# Side-chain swaps in a nanobody against an acyl carrier protein

Target, acyl carrier protein from Pseudorhodoplanes sp.: MALLRIALALLVTCTVARSATSLSVAGCQGAVTGLIADHFDVENPKVVPRANLEKDLGADDLDQVELVLAMEELFKIEIPDDEADRLKTVGDMVAFANRNAKTGCR

Starting nanobody: EVQLVESGGGLVQAGGSLRLSCAASGSTPFASKLRWYRQAPGKQRELVASIFNGYITYYVDSVKGRFTISRDNAENTLYLQMNSLKPEDTAVYYCWDRKGGGPADDYWGQGTQVTVSS

Folding the sequences together gives this model.
Amino acid sequence: MALLRIALALLVTCTVARSATSLSVAGCQGAVTGLIADHFDVENPKVVPRANLEKDLGADDLDQVELVLAMEELFKIEIPDDEADRLKTVGDMVAFANRNAKTGCR
Amino acid sequence: EVQLVESGGGLVQAGGSLRLSCAASGSTPFASKLRWYRQAPGKQRELVASIFNGYITYYVDSVKGRFTISRDNAENTLYLQMNSLKPEDTAVYYCWDRKGGGPADDYWGQGTQVTVSS
């Protein structure tokens, strides 16, 4: 994912150093699914945890960069390139947000 | 049916500015993500800039700091302000809108020519 790696590295403007596992678990699925549904202009039934971003929602490499940037802005977090490369499904994005958001997804 | 129409291209001297517009025909609002692409003679179409989630922008390095993408939802119009133009920016510029998450839902404009002379 060269485009995702390059864009992620160049566009992160705020670094919030977080070691270890975040225990913020409430509410992130709604925020993440809403962000994704808005990004692809699709109805909620398509944005289920098992949905694959590329295969089911038609994400290209640029969409993946854009979604990562949107998550970083929404949750005020930094997503390293190697972790961003592992976000293949809606559920992967929800799980990442649940682990790493500072105060939950509100 | 949505049709995208670009305008504002033309011939400009290096260092000059142009503002491109892309309008959607009909009353359908633009999707949440919009992009500008360009294609120079003999080259593949390449991304220039994107605007997504209403306000987040992304630019390729070659235009960063010189070009600004924006949208006006009330006028259903996408803009590309191009400043400090270089001969290397010469290309046909296309706006792009994708709805529904698949390639069959892509809407492309017909393009507007930008020519930057030295």

The target site is largely helical and acidic. Asp60, Asp63, Glu66 and Glu73 lie among hydrophobic Leu62, Val65, Leu69 and Ala70, and the site extends to Leu35, Asp38, His39, Phe40 and neighbouring loops.

All structures and binding changes are computed predictions, not measurements. Numbering is sequential along each chain, with no antibody scheme. Swapped residues belong to the binder, and their contact partners to the target.

## 1. Serine 32 to glutamate, serine 50 to tryptophan

Ser32 in CDR1 hydrogen-bonds to Asp38, and Ser50 in CDR2 to Glu66. Set against the starting design, this variant's predicted binding is inferior. No reliable pose emerges, but glutamate may repel Asp38, and tryptophan may be too bulky.

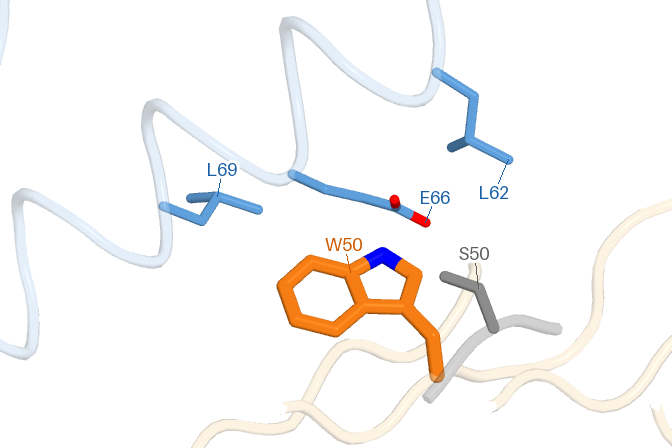
Serine 50 to tryptophan (old side chain gray, new orange) is shown with target Leu62, Glu66 and Leu69 (blue). These views use one predicted model apiece and draw its polar contacts as dashes; a bond that most other predictions lack is treated as absent in the text.

## 2. Arginine 35 to isoleucine, phenylalanine 52 to alanine, tyrosine 55 to leucine

Arg35 in CDR1 forms salt bridges with Asp60, Asp63 and Glu66. In CDR2, Phe52 rests against Glu66 and Leu69, and Tyr55 against Glu73. Should the binder carry these swaps, its affinity is expected to fall sharply. Its placement is uncertain; lost charge and aromatic surface could both matter.

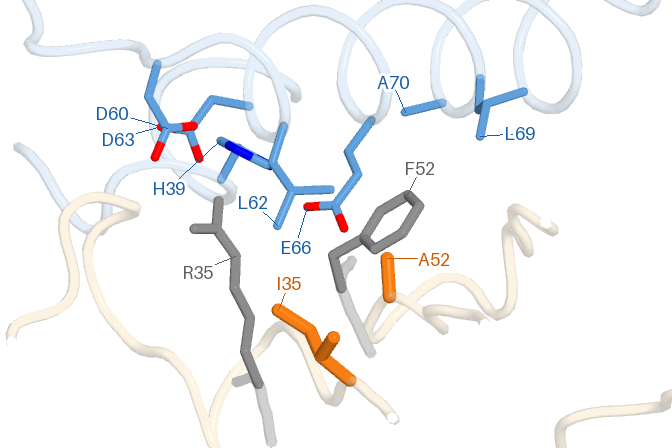
Arginine 35 to isoleucine and phenylalanine 52 to alanine appear with target Asp60, Asp63 and Glu66.

## 3. Phenylalanine 52 to lysine, isoleucine 56 to tyrosine

Phe52 covers Glu66 and Leu69, while Ile56 in CDR2 meets Ala70 and Glu73. Engineered into the running best, the pair greatly loosens modelled binding. No dependable pose results, though lysine plausibly suits this partly hydrophobic patch poorly.

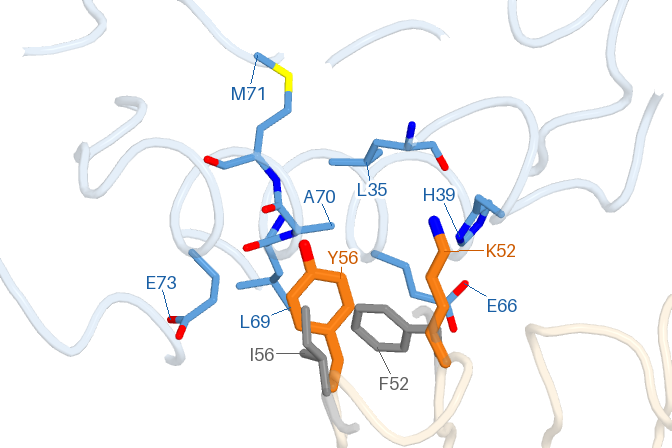
Phenylalanine 52 to lysine and isoleucine 56 to tyrosine are overlaid on the earlier pose near target Leu69 and Ala70.

## 4. Phenylalanine 52 to isoleucine, tyrosine 55 to phenylalanine

Both original rings lie along the target helix bearing Glu66, Leu69 and Glu73. The variant's predicted grip is looser than before. Its contacts are unresolved, but hydrophobic character alone seems insufficient at these positions.

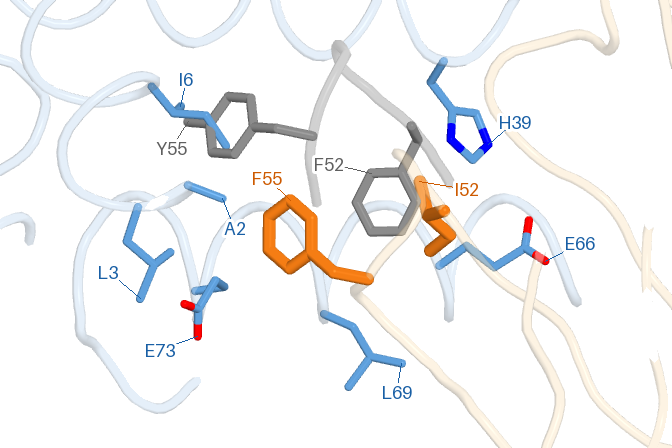
Phenylalanine 52 to isoleucine and tyrosine 55 to phenylalanine appear with target Glu66, Leu69 and Glu73.

## 5. Glycine 101 to isoleucine

Gly101 in CDR3 shares a backbone hydrogen bond with target Gly58. The variant shows improved predicted binding and becomes the running best.

Ile101 instead nestles against Val42 and Leu57. Elsewhere, binder Asn53 gains hydrogen bonds to His39 and the Leu35 backbone, while binder Arg98 loses its Asp63 salt bridge. Burying hydrophobic surface probably helps outweigh the lost polar contacts.

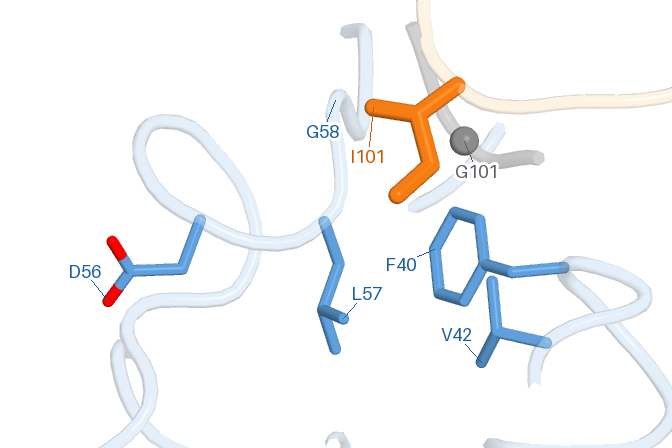
Glycine 101 to isoleucine appears with target Val42, Leu57 and Gly58.

## 6. Lysine 33 to arginine

Lys33 in CDR1 touches His39 and pairs with Asp63. The variant's computed binding is indistinguishable from that of the running best, so the swap is not kept.

Arg33 retains both contacts, reaches Phe40 and hydrogen-bonds to the His39 backbone. Losses elsewhere, including binder Arg35's bridge to Glu66, may cancel these gains.

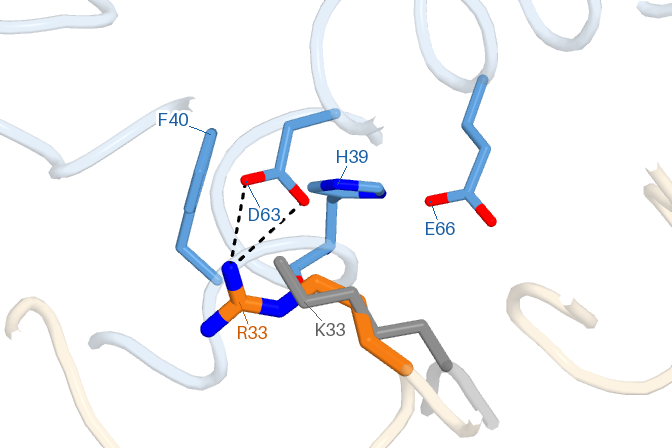
Lysine 33 to arginine appears with target His39, Phe40 and Asp63.

## 7. Lysine 33 to arginine, asparagine 53 to leucine, arginine 98 to lysine

Lys33 contacts His39 and Asp63. Asn53 in CDR2 hydrogen-bonds to Leu35, Asp38 and His39, and Arg98 in CDR3 to the Gly58 backbone. With all three swaps, affinity is expected to rise, and they are carried forward.

Arg33 again engages His39, Phe40 and Asp63, whereas Leu53 and Lys98 only graze the target. Binder Phe52 trades Leu69 for Leu35 and Asp38. Since Arg33 alone is neutral, the gain probably needs at least one companion swap.

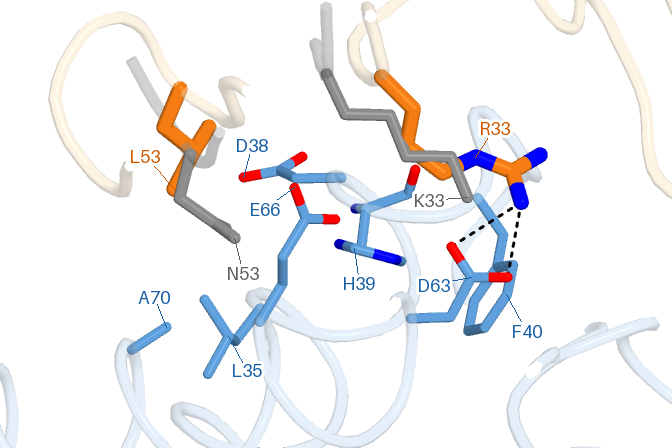
Lysine 33 to arginine and asparagine 53 to leucine appear with target Leu35, Asp38, His39 and Asp63.

## 8. Alanine 31 to serine, lysine 99 to histidine

Ala31 in CDR1 brushes Asp41, and Lys99 in CDR3 has no stable partner. Introduced into the running best, the pair tightens predicted binding and is kept.

Ser31 makes no lasting contact, and His99 only skims Asp41. Binder Ile56 regains Glu73, while binder Ser32 loses its hydrogen bonds to Asp41. These contacts do not explain the gain.

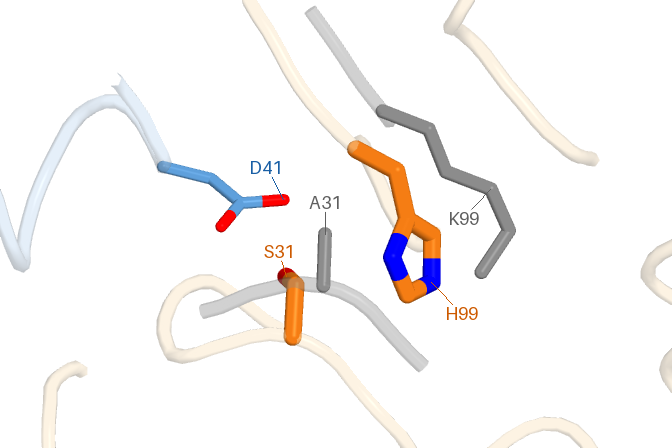
Alanine 31 to serine and lysine 99 to histidine appear with target Asp41.

## 9. Serine 50 to isoleucine, phenylalanine 52 to threonine

Ser50 touches Leu62 and hydrogen-bonds to Glu66; Phe52 now spans Leu35, Asp38, His39, Glu66 and Ala70. The variant's modelled grip is far looser than before. No pose is convincing, perhaps because both the serine hydroxyl and the broad ring are gone.

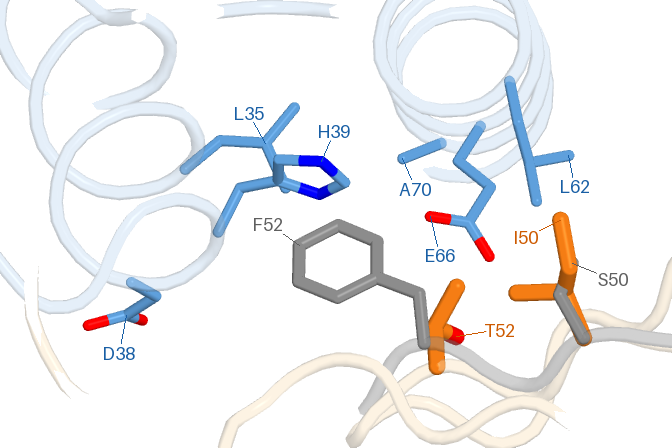
Serine 50 to isoleucine and phenylalanine 52 to threonine are overlaid on the earlier pose near target His39, Leu62 and Glu66.

## 10. Serine 50 to lysine, isoleucine 101 to leucine

Ser50 sits by Leu62 and Glu66, and Ile101 against Phe40, Val42 and Leu57. The variant shows greatly reduced predicted binding. Its geometry is uncertain, but lysine may lack room despite the nearby acid.

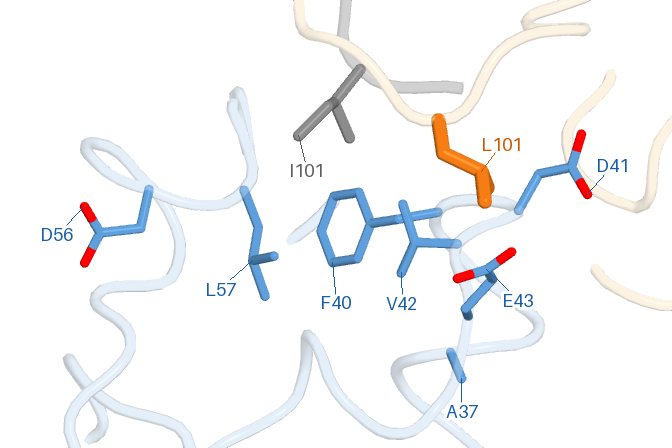
Isoleucine 101 to leucine is overlaid on the earlier pose near target Phe40, Val42 and Leu57.

## 11. Arginine 33 to lysine, serine 50 to methionine, isoleucine 101 to threonine

Arg33 holds His39, Phe40 and Asp63, Ser50 bonds to Glu66, and Ile101 covers the Leu57 patch. Against the running best, computed binding is far inferior. Without a trustworthy pose, crowding at position 50 and reduced hydrophobic contact at 101 remain conjectures.

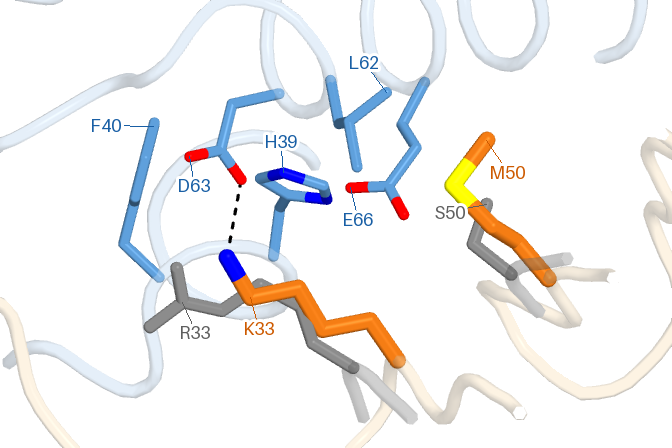
Arginine 33 to lysine and serine 50 to methionine appear with target His39, Asp63 and Glu66.

## 12. Arginine 33 to histidine, phenylalanine 52 to threonine

Both original residues contact His39, and Arg33 also pairs with Asp63. Should the binder carry these swaps, its affinity is predicted to fall steeply. No clear pose emerges; shorter, mostly neutral histidine probably forfeits the salt bridge, and threonine offers little packing surface.

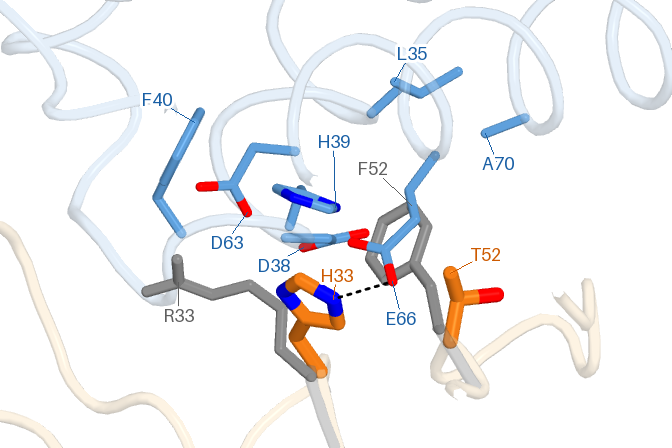
Arginine 33 to histidine and phenylalanine 52 to threonine appear with target His39, Asp63 and Ala70.

## 13. Arginine 35 to tyrosine, phenylalanine 52 to tyrosine, glycine 100 to serine

Arg35 bridges Asp60 and Asp63, Phe52 contacts the His39 and Glu66 helices, and Gly100 in CDR3 grazes Phe40 and Asp41. Built into the running best, the swaps greatly loosen predicted binding. The new contacts are unknown, but losing Arg35's charge is a plausible contributor.

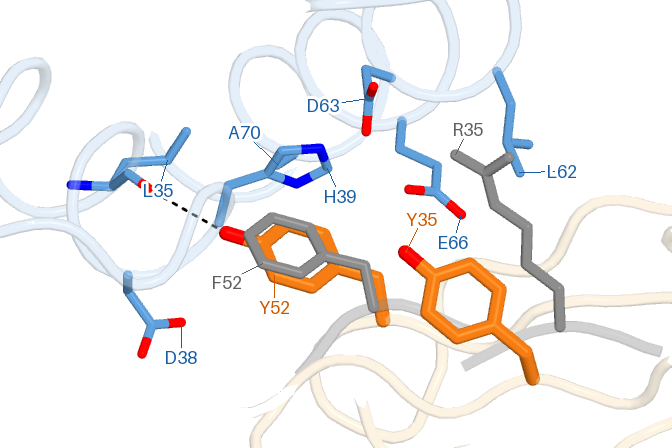
Arginine 35 to tyrosine and phenylalanine 52 to tyrosine appear with target His39, Leu62 and Asp63.

## 14. Tyrosine 55 to arginine, aspartate 106 to glutamate

Tyr55 now scarcely reaches Glu73, and Asp106 in CDR3 lacks a steady partner. The variant's predicted grip is tighter than before, making it the running best.

Arg55 lies against Glu73 and forms a salt bridge with it, while binder Gly100 gains a backbone hydrogen bond with Phe40. Glu106 remains unengaged. Charge pairing is the likelier cause, although neither swap is tested alone.

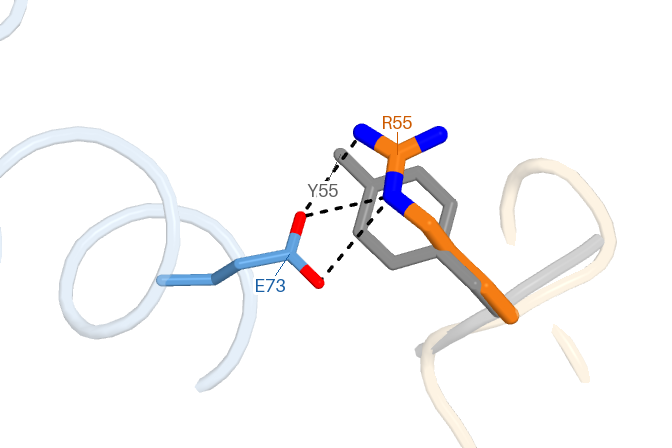
Tyrosine 55 to arginine appears with target Glu73.

## 15. Phenylalanine 52 to tyrosine, arginine 55 to aspartate, tyrosine 58 to leucine

Phe52 contacts Leu35, His39, Glu66 and Ala70, Arg55 pairs with Glu73, and Tyr58 in CDR2 covers Leu62 and Val65. The variant shows much weaker modelled binding.

Tyr52 hydrogen-bonds to His39 but leaves Glu66, and Leu58 shifts to Glu66, Leu69 and Ala70. Asp55 loses contact, possibly repelled by Glu73.

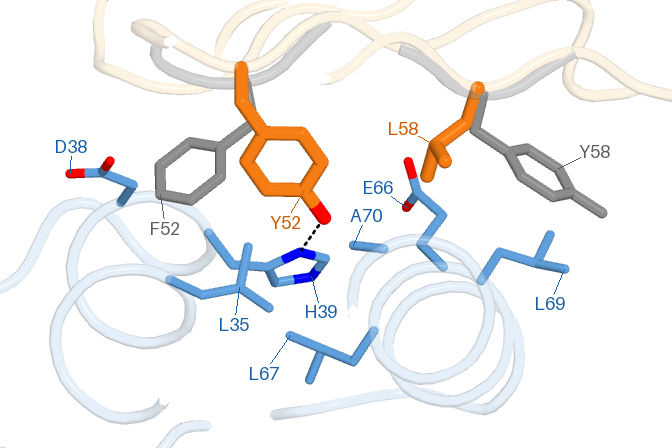
Phenylalanine 52 to tyrosine and tyrosine 58 to leucine appear near target His39, Glu66 and Leu69, with the old binder overlaid on the new pose.

## 16. Arginine 35 to lysine

Arg35 bridges Asp60 and Asp63 and leans on Leu62. Set against the running best, the variant's predicted binding is far inferior.

Lys35 keeps Leu62 but pairs with Glu66 instead of the aspartates. Positive charge alone appears insufficient: arginine's broad guanidinium group can probably span the aspartates where lysine's amine cannot.

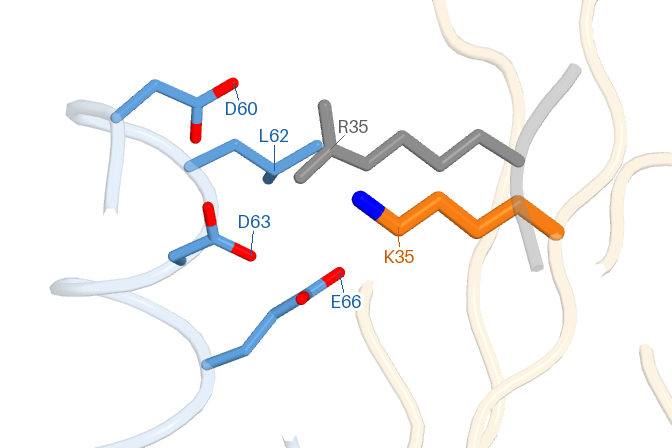
Arginine 35 to lysine appears with target Asp60, Leu62, Asp63 and Glu66.

## The resulting design and what the target wants

The overall best is variant 14, which also carries the swaps of variants 5, 7 and 8. It is predicted to bind far better than the start, through a confidently modelled interface.

Final sequence: EVQLVESGGGLVQAGGSLRLSCAASGSTPFSSRLRWYRQAPGKQRELVASIFLGRITYYVDSVKGRFTISRDNAENTLYLQMNSLKPEDTAVYYCWDKHGIGPADEYWGQGTQVTVSS

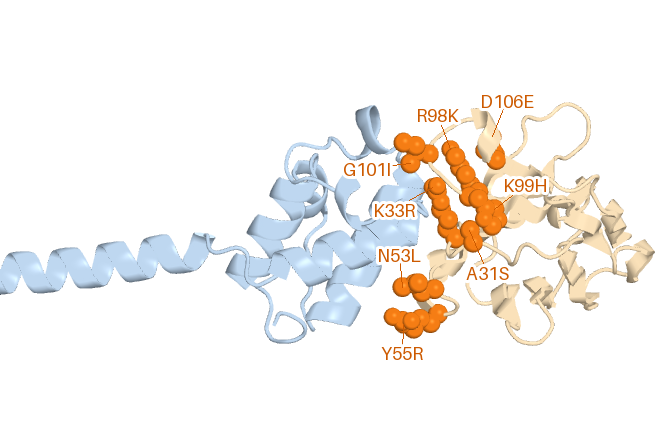
The final complex shows the target in pale blue and the binder in pale orange, with changed side chains as orange spheres.

The predictions favor binder arginines facing the target's acids: Arg35 at Asp60 and Asp63, Arg55 at Glu73, and Arg33 at Asp63, although lysine serves comparably at 33 in a direct comparison. They also favor hydrophobic cover, with binder Ile101 on Leu57, Phe52 between Leu35, His39 and Ala70, and binder Leu47, Ile56 and Tyr58 along the Leu62 helix. Position 50 appears to suit a small hydrogen-bond donor for Glu66.

The clearest swap to avoid is arginine 35 to lysine. Larger residues at 50, replacements for Phe52, and acids at 32 or 55 also accompany weaker predicted binding, though only ever alongside other swaps.